Fitting a nanobody to a Chlamydia anti-sigma factor antagonist

How does a binder cover greasy side chains when charged ones stand right beside them? Burying leucine and valine is usually favorable, but arginine and lysine need water or a polar partner at their tips. A mostly helical site on the anti-sigma factor antagonist from Chlamydia poses this problem.

The target sequence: MEWIAREYKNIFIVSLKGDMDAVTVPALEEFLTKSIAKGRVNVLLNMEKVFYMSSAGLRTLLSLAKLTQNHNGKLCICCLRDEVADIIRIAGLDKVITIRKAEQESFSDF

The starting nanobody: EVQLVESGGGVVQPGRSLRLSCAASGFNFPFYFMHWVRQAPGKGLEWIGNILLKVITDYNPSLKSLVTISRDDSTNTLYLQMNSLRAEDTAIYYCARSDPIDDDGSDPLGLIDSWGKGTLVTVSS

All structures and outcomes here are predictions from a model, with no experiment behind them. Numbering runs sequentially along each chain and follows no antibody scheme. Each design changes the nanobody's binding loops (CDR1, CDR2 or CDR3) and is compared with its parent, the best design so far, called the incumbent.

Q: What do P30W in CDR1 and L52A in CDR2 do?

A: Computed binding goes down. Trp30 lies against target Lys95, whereas proline touched Val96. Ala52 still reaches target Arg59 but loses Leu62. New hydrogen bonds to Arg59 elsewhere apparently fail to repay the lost nonpolar contact.

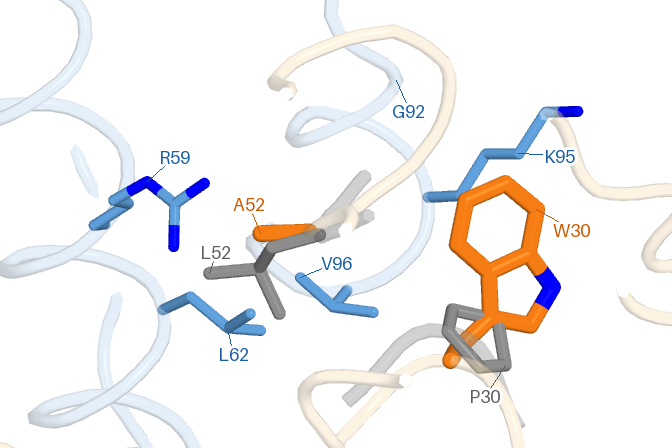
P30W and L52A near target Arg59, Leu62, Lys95 and Val96, with old side chains gray, new ones orange and target residues blue. Only one of the repeated predictions is pictured each time, with dashes for its possible hydrogen bonds; the text goes by what most predictions agree on, which may be fewer bonds.

Q: How about F31P with Y32L, both in CDR1?

A: This design is far inferior by the score. Phe31 had covered target Leu62, Ala65, Lys66 and Val96, while Tyr32 hydrogen-bonded to Lys66. With both rings replaced, the nanobody cannot be placed reliably.

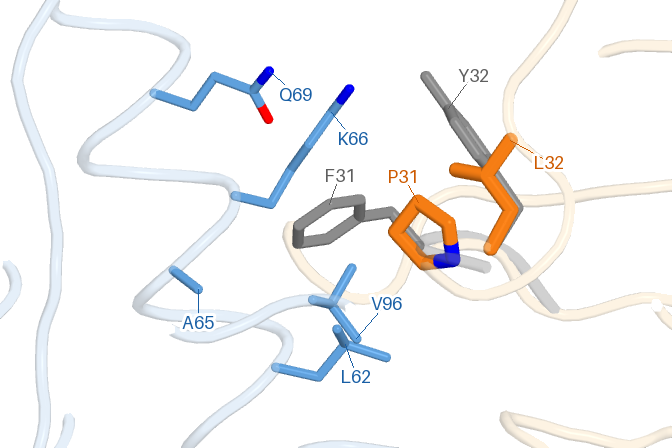
F31P and Y32L beside target Leu62, Ala65, Lys66 and Val96.

Q: What if F31V is paired with I101K in CDR3?

A: Computed binding drops sharply, and no dependable complex emerges. Valine offers less surface than the Phe31 ring, and Lys101 puts a positive charge where isoleucine touched target Lys66 and Leu67. Either could be responsible.

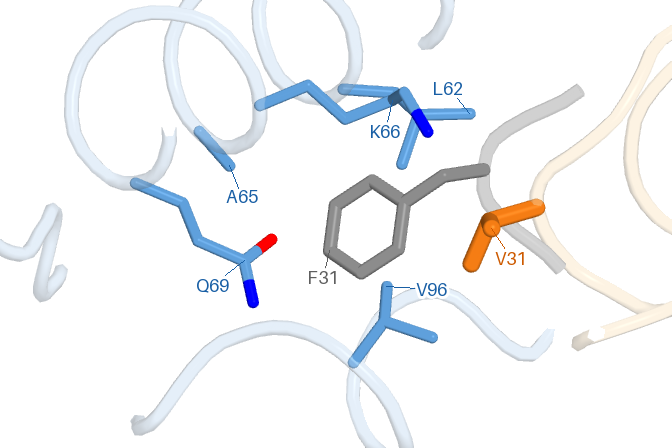
F31V with target Leu62, Ala65, Lys66 and Val96.

Q: What does L53S do alone?

A: It is far inferior by the score, and the binding geometry becomes uncertain. In the incumbent, Leu53 of CDR2 nestles among target Leu62, Ala91 and Leu93. A small, polar serine is probably a poor match for that greasy patch.

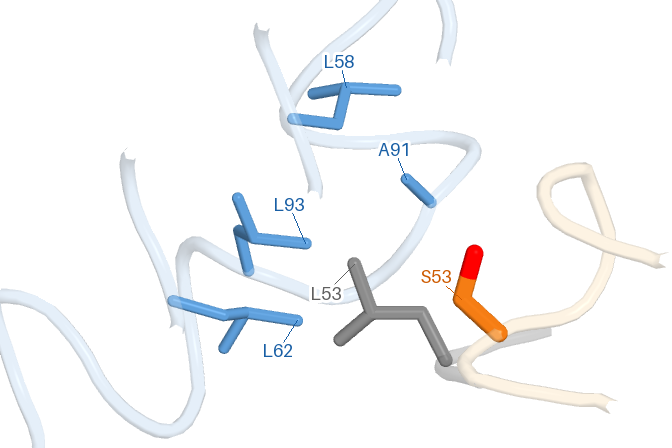
L53S among target Leu58, Leu62, Ala91 and Leu93.

Q: And N28L in CDR1 with V55M in CDR2?

A: Computed binding goes down a long way. Binder position 28 only grazes target Gln69 either way, and Met55 meets target Ile90 and Ala91 just as valine did. The contacts do not explain the loss.

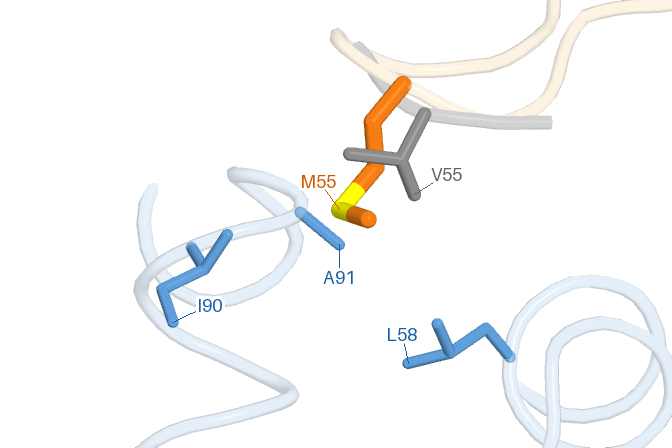
V55M near target Leu58, Ile90 and Ala91.

Q: What comes of P30I with K54L?

A: Computed binding goes up, and both changes enter the incumbent. Ile30 keeps the contact with target Val96. Leu54 keeps the backbone hydrogen bond to target Ala91 and rests on Ala91 and Gly92, an uncharged spot that may suit leucine. CDR3 also trades packing on target Lys66 and Leu67 for a hydrogen bond and a salt bridge to Arg59, so the credit is hard to assign.

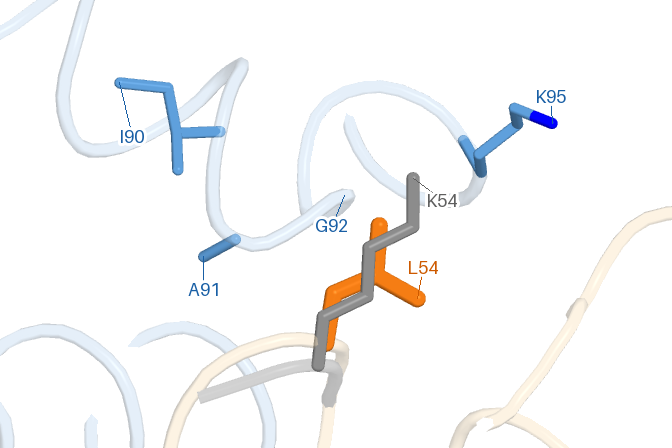
K54L beside target Ile90, Ala91, Gly92 and Lys95.

Q: How does I30A fare?

A: By the score, it is inferior. Alanine hardly reaches target Val96, where isoleucine sat snugly, suggesting that this contact is useful. The salt bridge from binder Asp103 to target Arg59 also disappears.

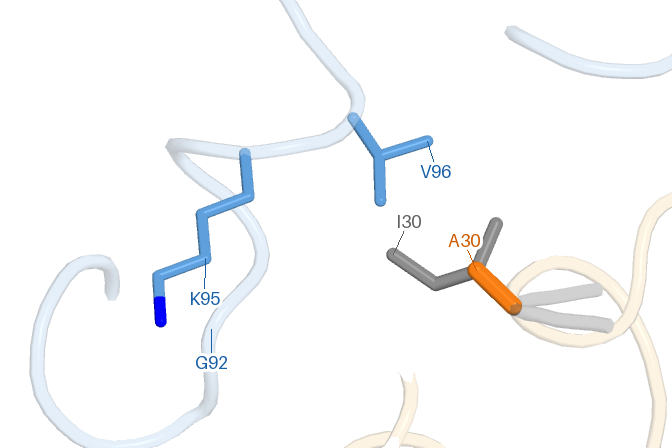
I30A near target Gly92, Lys95 and Val96.

Q: What about P100I and I101H in CDR3?

A: The pair is superior by the score and is carried forward. Ile100 retains proline's backbone hydrogen bond to target Arg59 and adds packing against Leu62, Ser63 and Lys66. His101 hydrogen-bonds to target Ser63, where Ile101 had no lasting partner. Either addition could help.

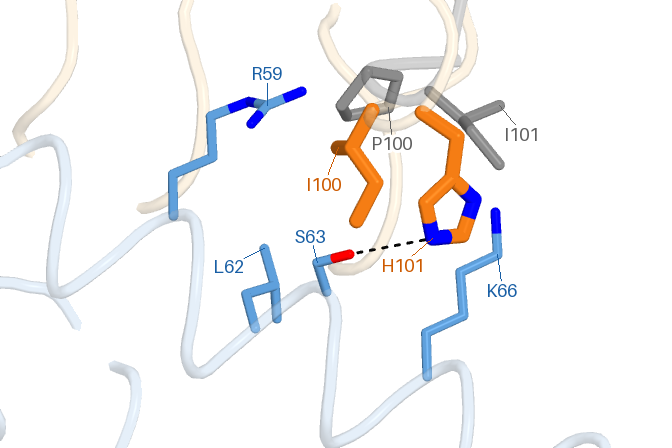
P100I and I101H with target Arg59, Leu62, Ser63 and Lys66.

Q: What happens with Y32D and L52E?

A: Computed binding falls steeply, leaving no trustworthy pose. Acids might seem natural partners for target Lys66 and Arg59, but Leu52 had leaned on both Arg59 and the target's Leu62. Burying a charge there may be costly, as may losing the Tyr32 ring near Lys66.

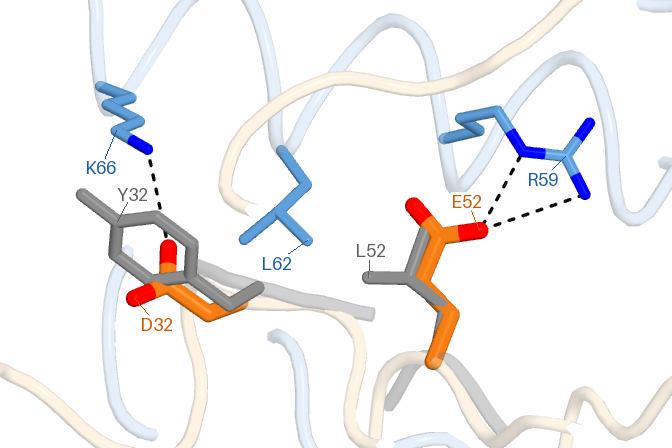
Y32D and L52E near target Arg59, Leu62 and Lys66.

Q: How do F31W and L52I compare with the incumbent?

A: Together they are far inferior by the score. Trp31 touches the same target residues as phenylalanine, but Ile52 loses target Arg59 and binder Val55 loses target Ile90. Shape seems to matter even when both residues stay hydrophobic.

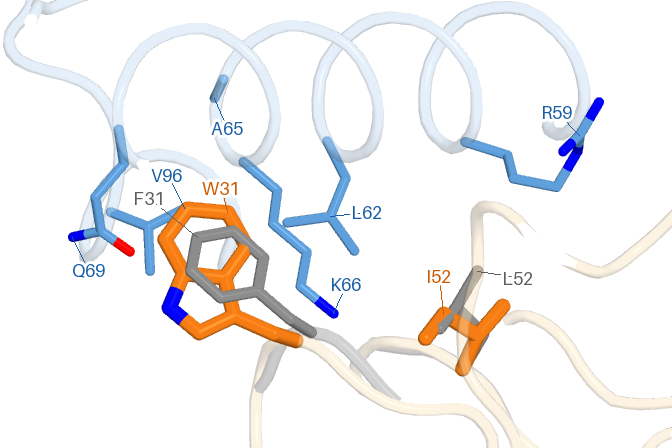
F31W and L52I with target Arg59, Leu62, Ala65 and Lys66.

Q: What is the effect of F33Y in CDR1?

A: Computed binding rises, making this the incumbent. Either ring merely brushes target Arg59, so the effect may be indirect. Binder Tyr32 regains its hydrogen bond to target Lys66, and binder Ile100 swaps its hydrogen bond to Arg59 for packing. Binder Asp102 also comes near target Glu29, a potentially repulsive pairing.

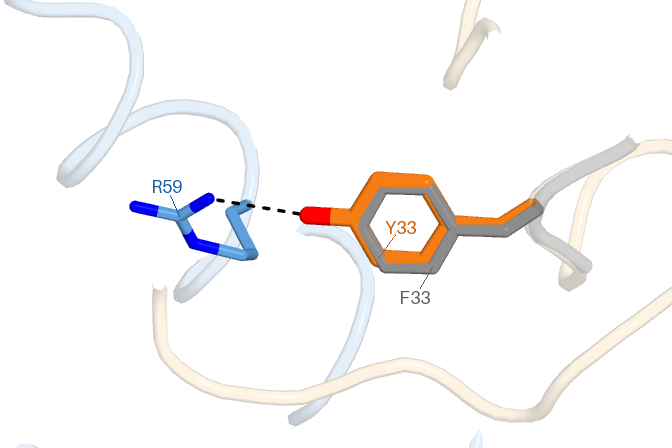
F33Y beside target Arg59.

Q: What if Y33F and L54K restore two starting residues?

A: The result is inferior by the score. Lys54 holds the backbone bond to target Ala91 but loses Gly92, and binder Tyr32 gives up its bond to target Lys66. Undoing F33Y could account for the decline by itself.

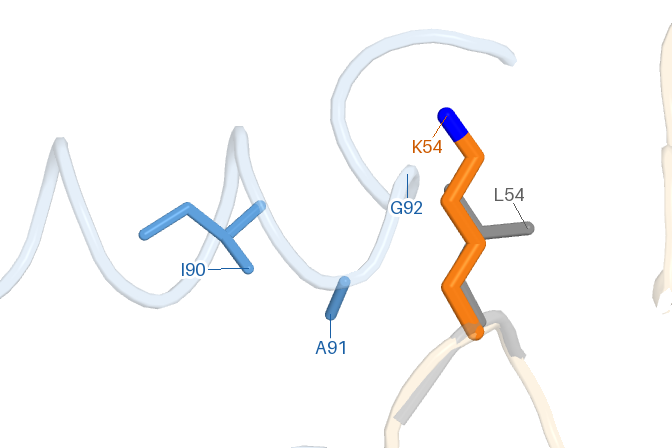
L54K near target Ile90, Ala91 and Gly92.

Q: Where does F31H lead?

A: Computed binding goes down. Phenylalanine spans target Leu62, Ala65, Lys66 and Gln69, while histidine keeps only Lys66, and binder Tyr32 loses its hydrogen bond. The smaller, more polar ring seems to cover this helix less well.

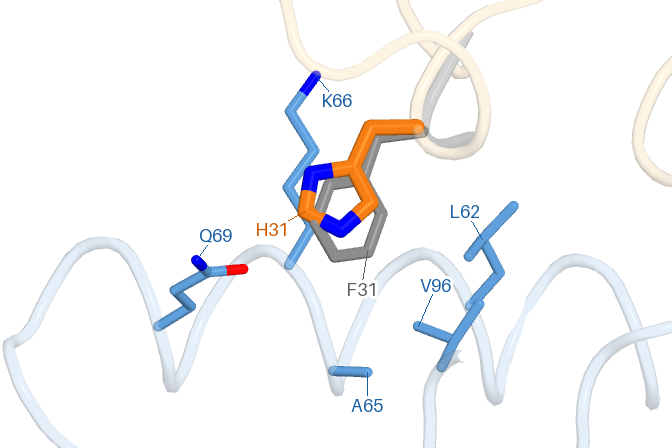
F31H against target Leu62, Ala65, Lys66 and Gln69.

Q: And F31D together with I100Y?

A: The score rates this design far inferior. Asp31 contacts only target Lys66, though it adds a backbone hydrogen bond there. Tyr100 finds no stable partner, whereas isoleucine lay across target Arg59, Leu62 and Ser63. Both positions let go of Leu62, a plausible cause.

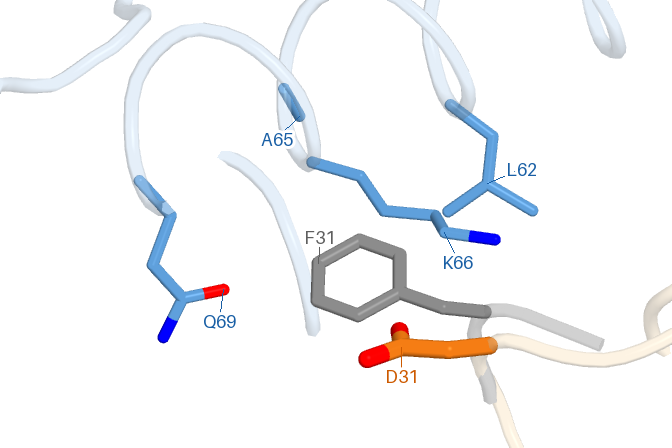
F31D with target Leu62, Ala65, Lys66 and Gln69.

Q: What do F31M and Y32S bring?

A: A large fall in computed binding. Met31 keeps the ring's partners and adds target Val96, but Ser32 loses tyrosine's hydrogen bond to target Lys66. Serine may be too short, or flexible methionine a poor substitute for a flat ring.

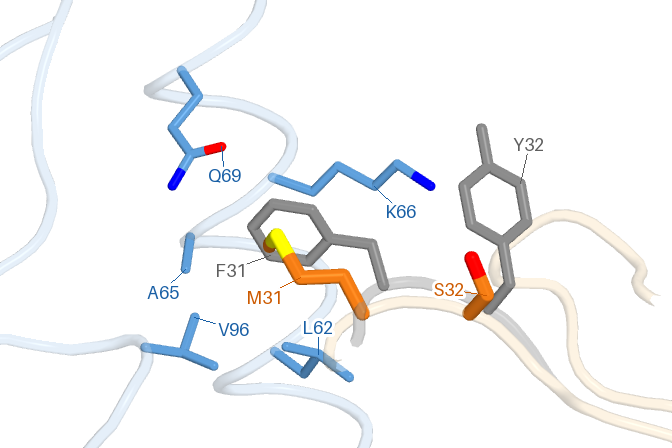
F31M and Y32S near target Leu62, Ala65, Lys66 and Val96.

Q: How about Y32N with I100F?

A: This pair is far inferior by the score. Asn32 fails to keep the bond to target Lys66, and Phe100 touches target Leu62 and Ser63 but loses Arg59. A looser hold on both basic residues may explain it.

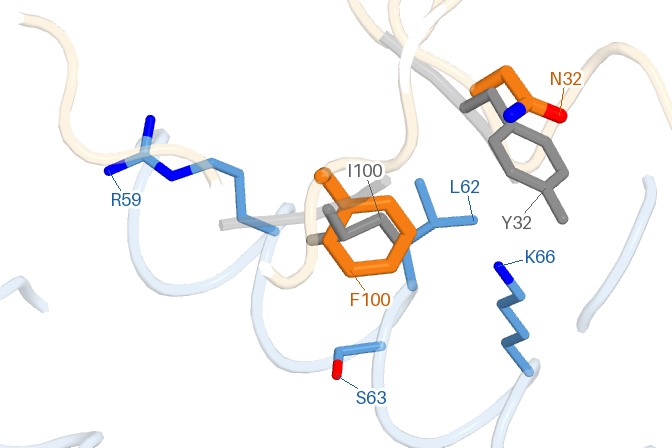
Y32N and I100F with target Arg59, Leu62, Ser63 and Lys66.

Q: What does L54F do?

A: Computed binding declines. Phe54 preserves leucine's contacts and adds target Lys95, while binder Tyr32 loses its hydrogen bond to target Lys66. The local gain may be outweighed by that loss in another loop.

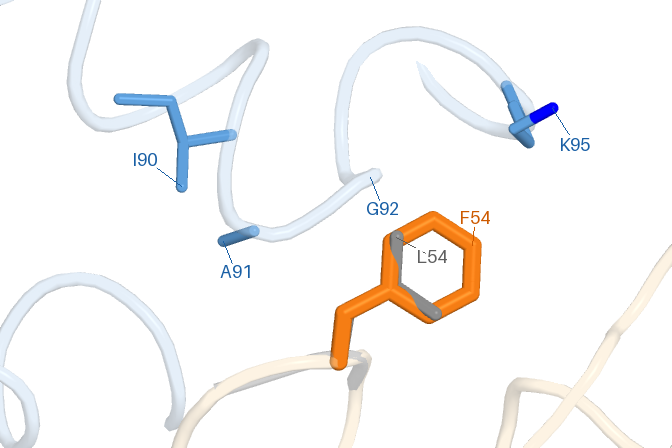
L54F beside target Ala91, Gly92 and Lys95.

The best design overall carries P30I, F33Y, K54L, P100I and I101H. It is far superior to the start by the score, and its interface is predicted with confidence.

Its sequence: EVQLVESGGGVVQPGRSLRLSCAASGFNFIFYYMHWVRQAPGKGLEWIGNILLLVITDYNPSLKSLVTISRDDSTNTLYLQMNSLRAEDTAIYYCARSDIHDDDGSDPLGLIDSWGKGTLVTVSS

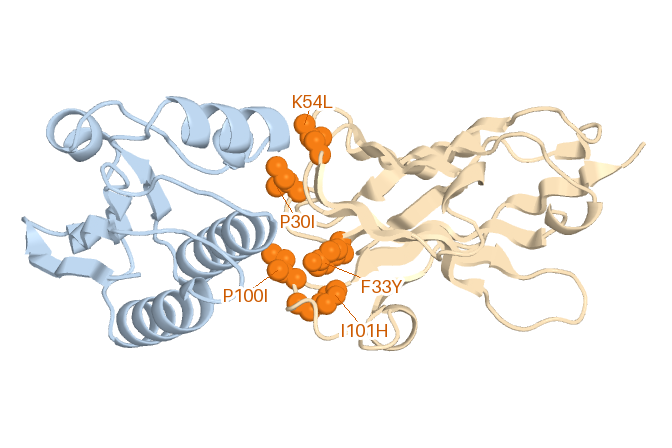
The final complex, with the target pale blue, the binder pale orange and side chains that differ from the start as orange spheres.

The predictions favor a hydrophobic cluster around target Leu62, supplied by binder Phe31, Leu52, Leu53 and Ile100. Single changes support Phe31 and Leu53 directly, while the case for the other two rests on paired changes. Nearby, binder position 30 favors a nonpolar side chain large enough to reach target Val96. Binder Leu54 and Val55 cover the region around target Ala91, with a backbone hydrogen bond from position 54, and the never-varied binder Ile56 meets target Ser55 and Leu58.

On the polar side, the favored design gives target Lys66 a hydrogen bond from binder Tyr32 and a salt bridge from binder Asp99, and tyrosine is preferred to phenylalanine at binder position 33. The predictions argue against small, polar or charged residues in the hydrophobic cluster, and against assuming that more bulk helps: every design with a larger aromatic at binder position 30, 31, 54 or 100 is inferior by the score.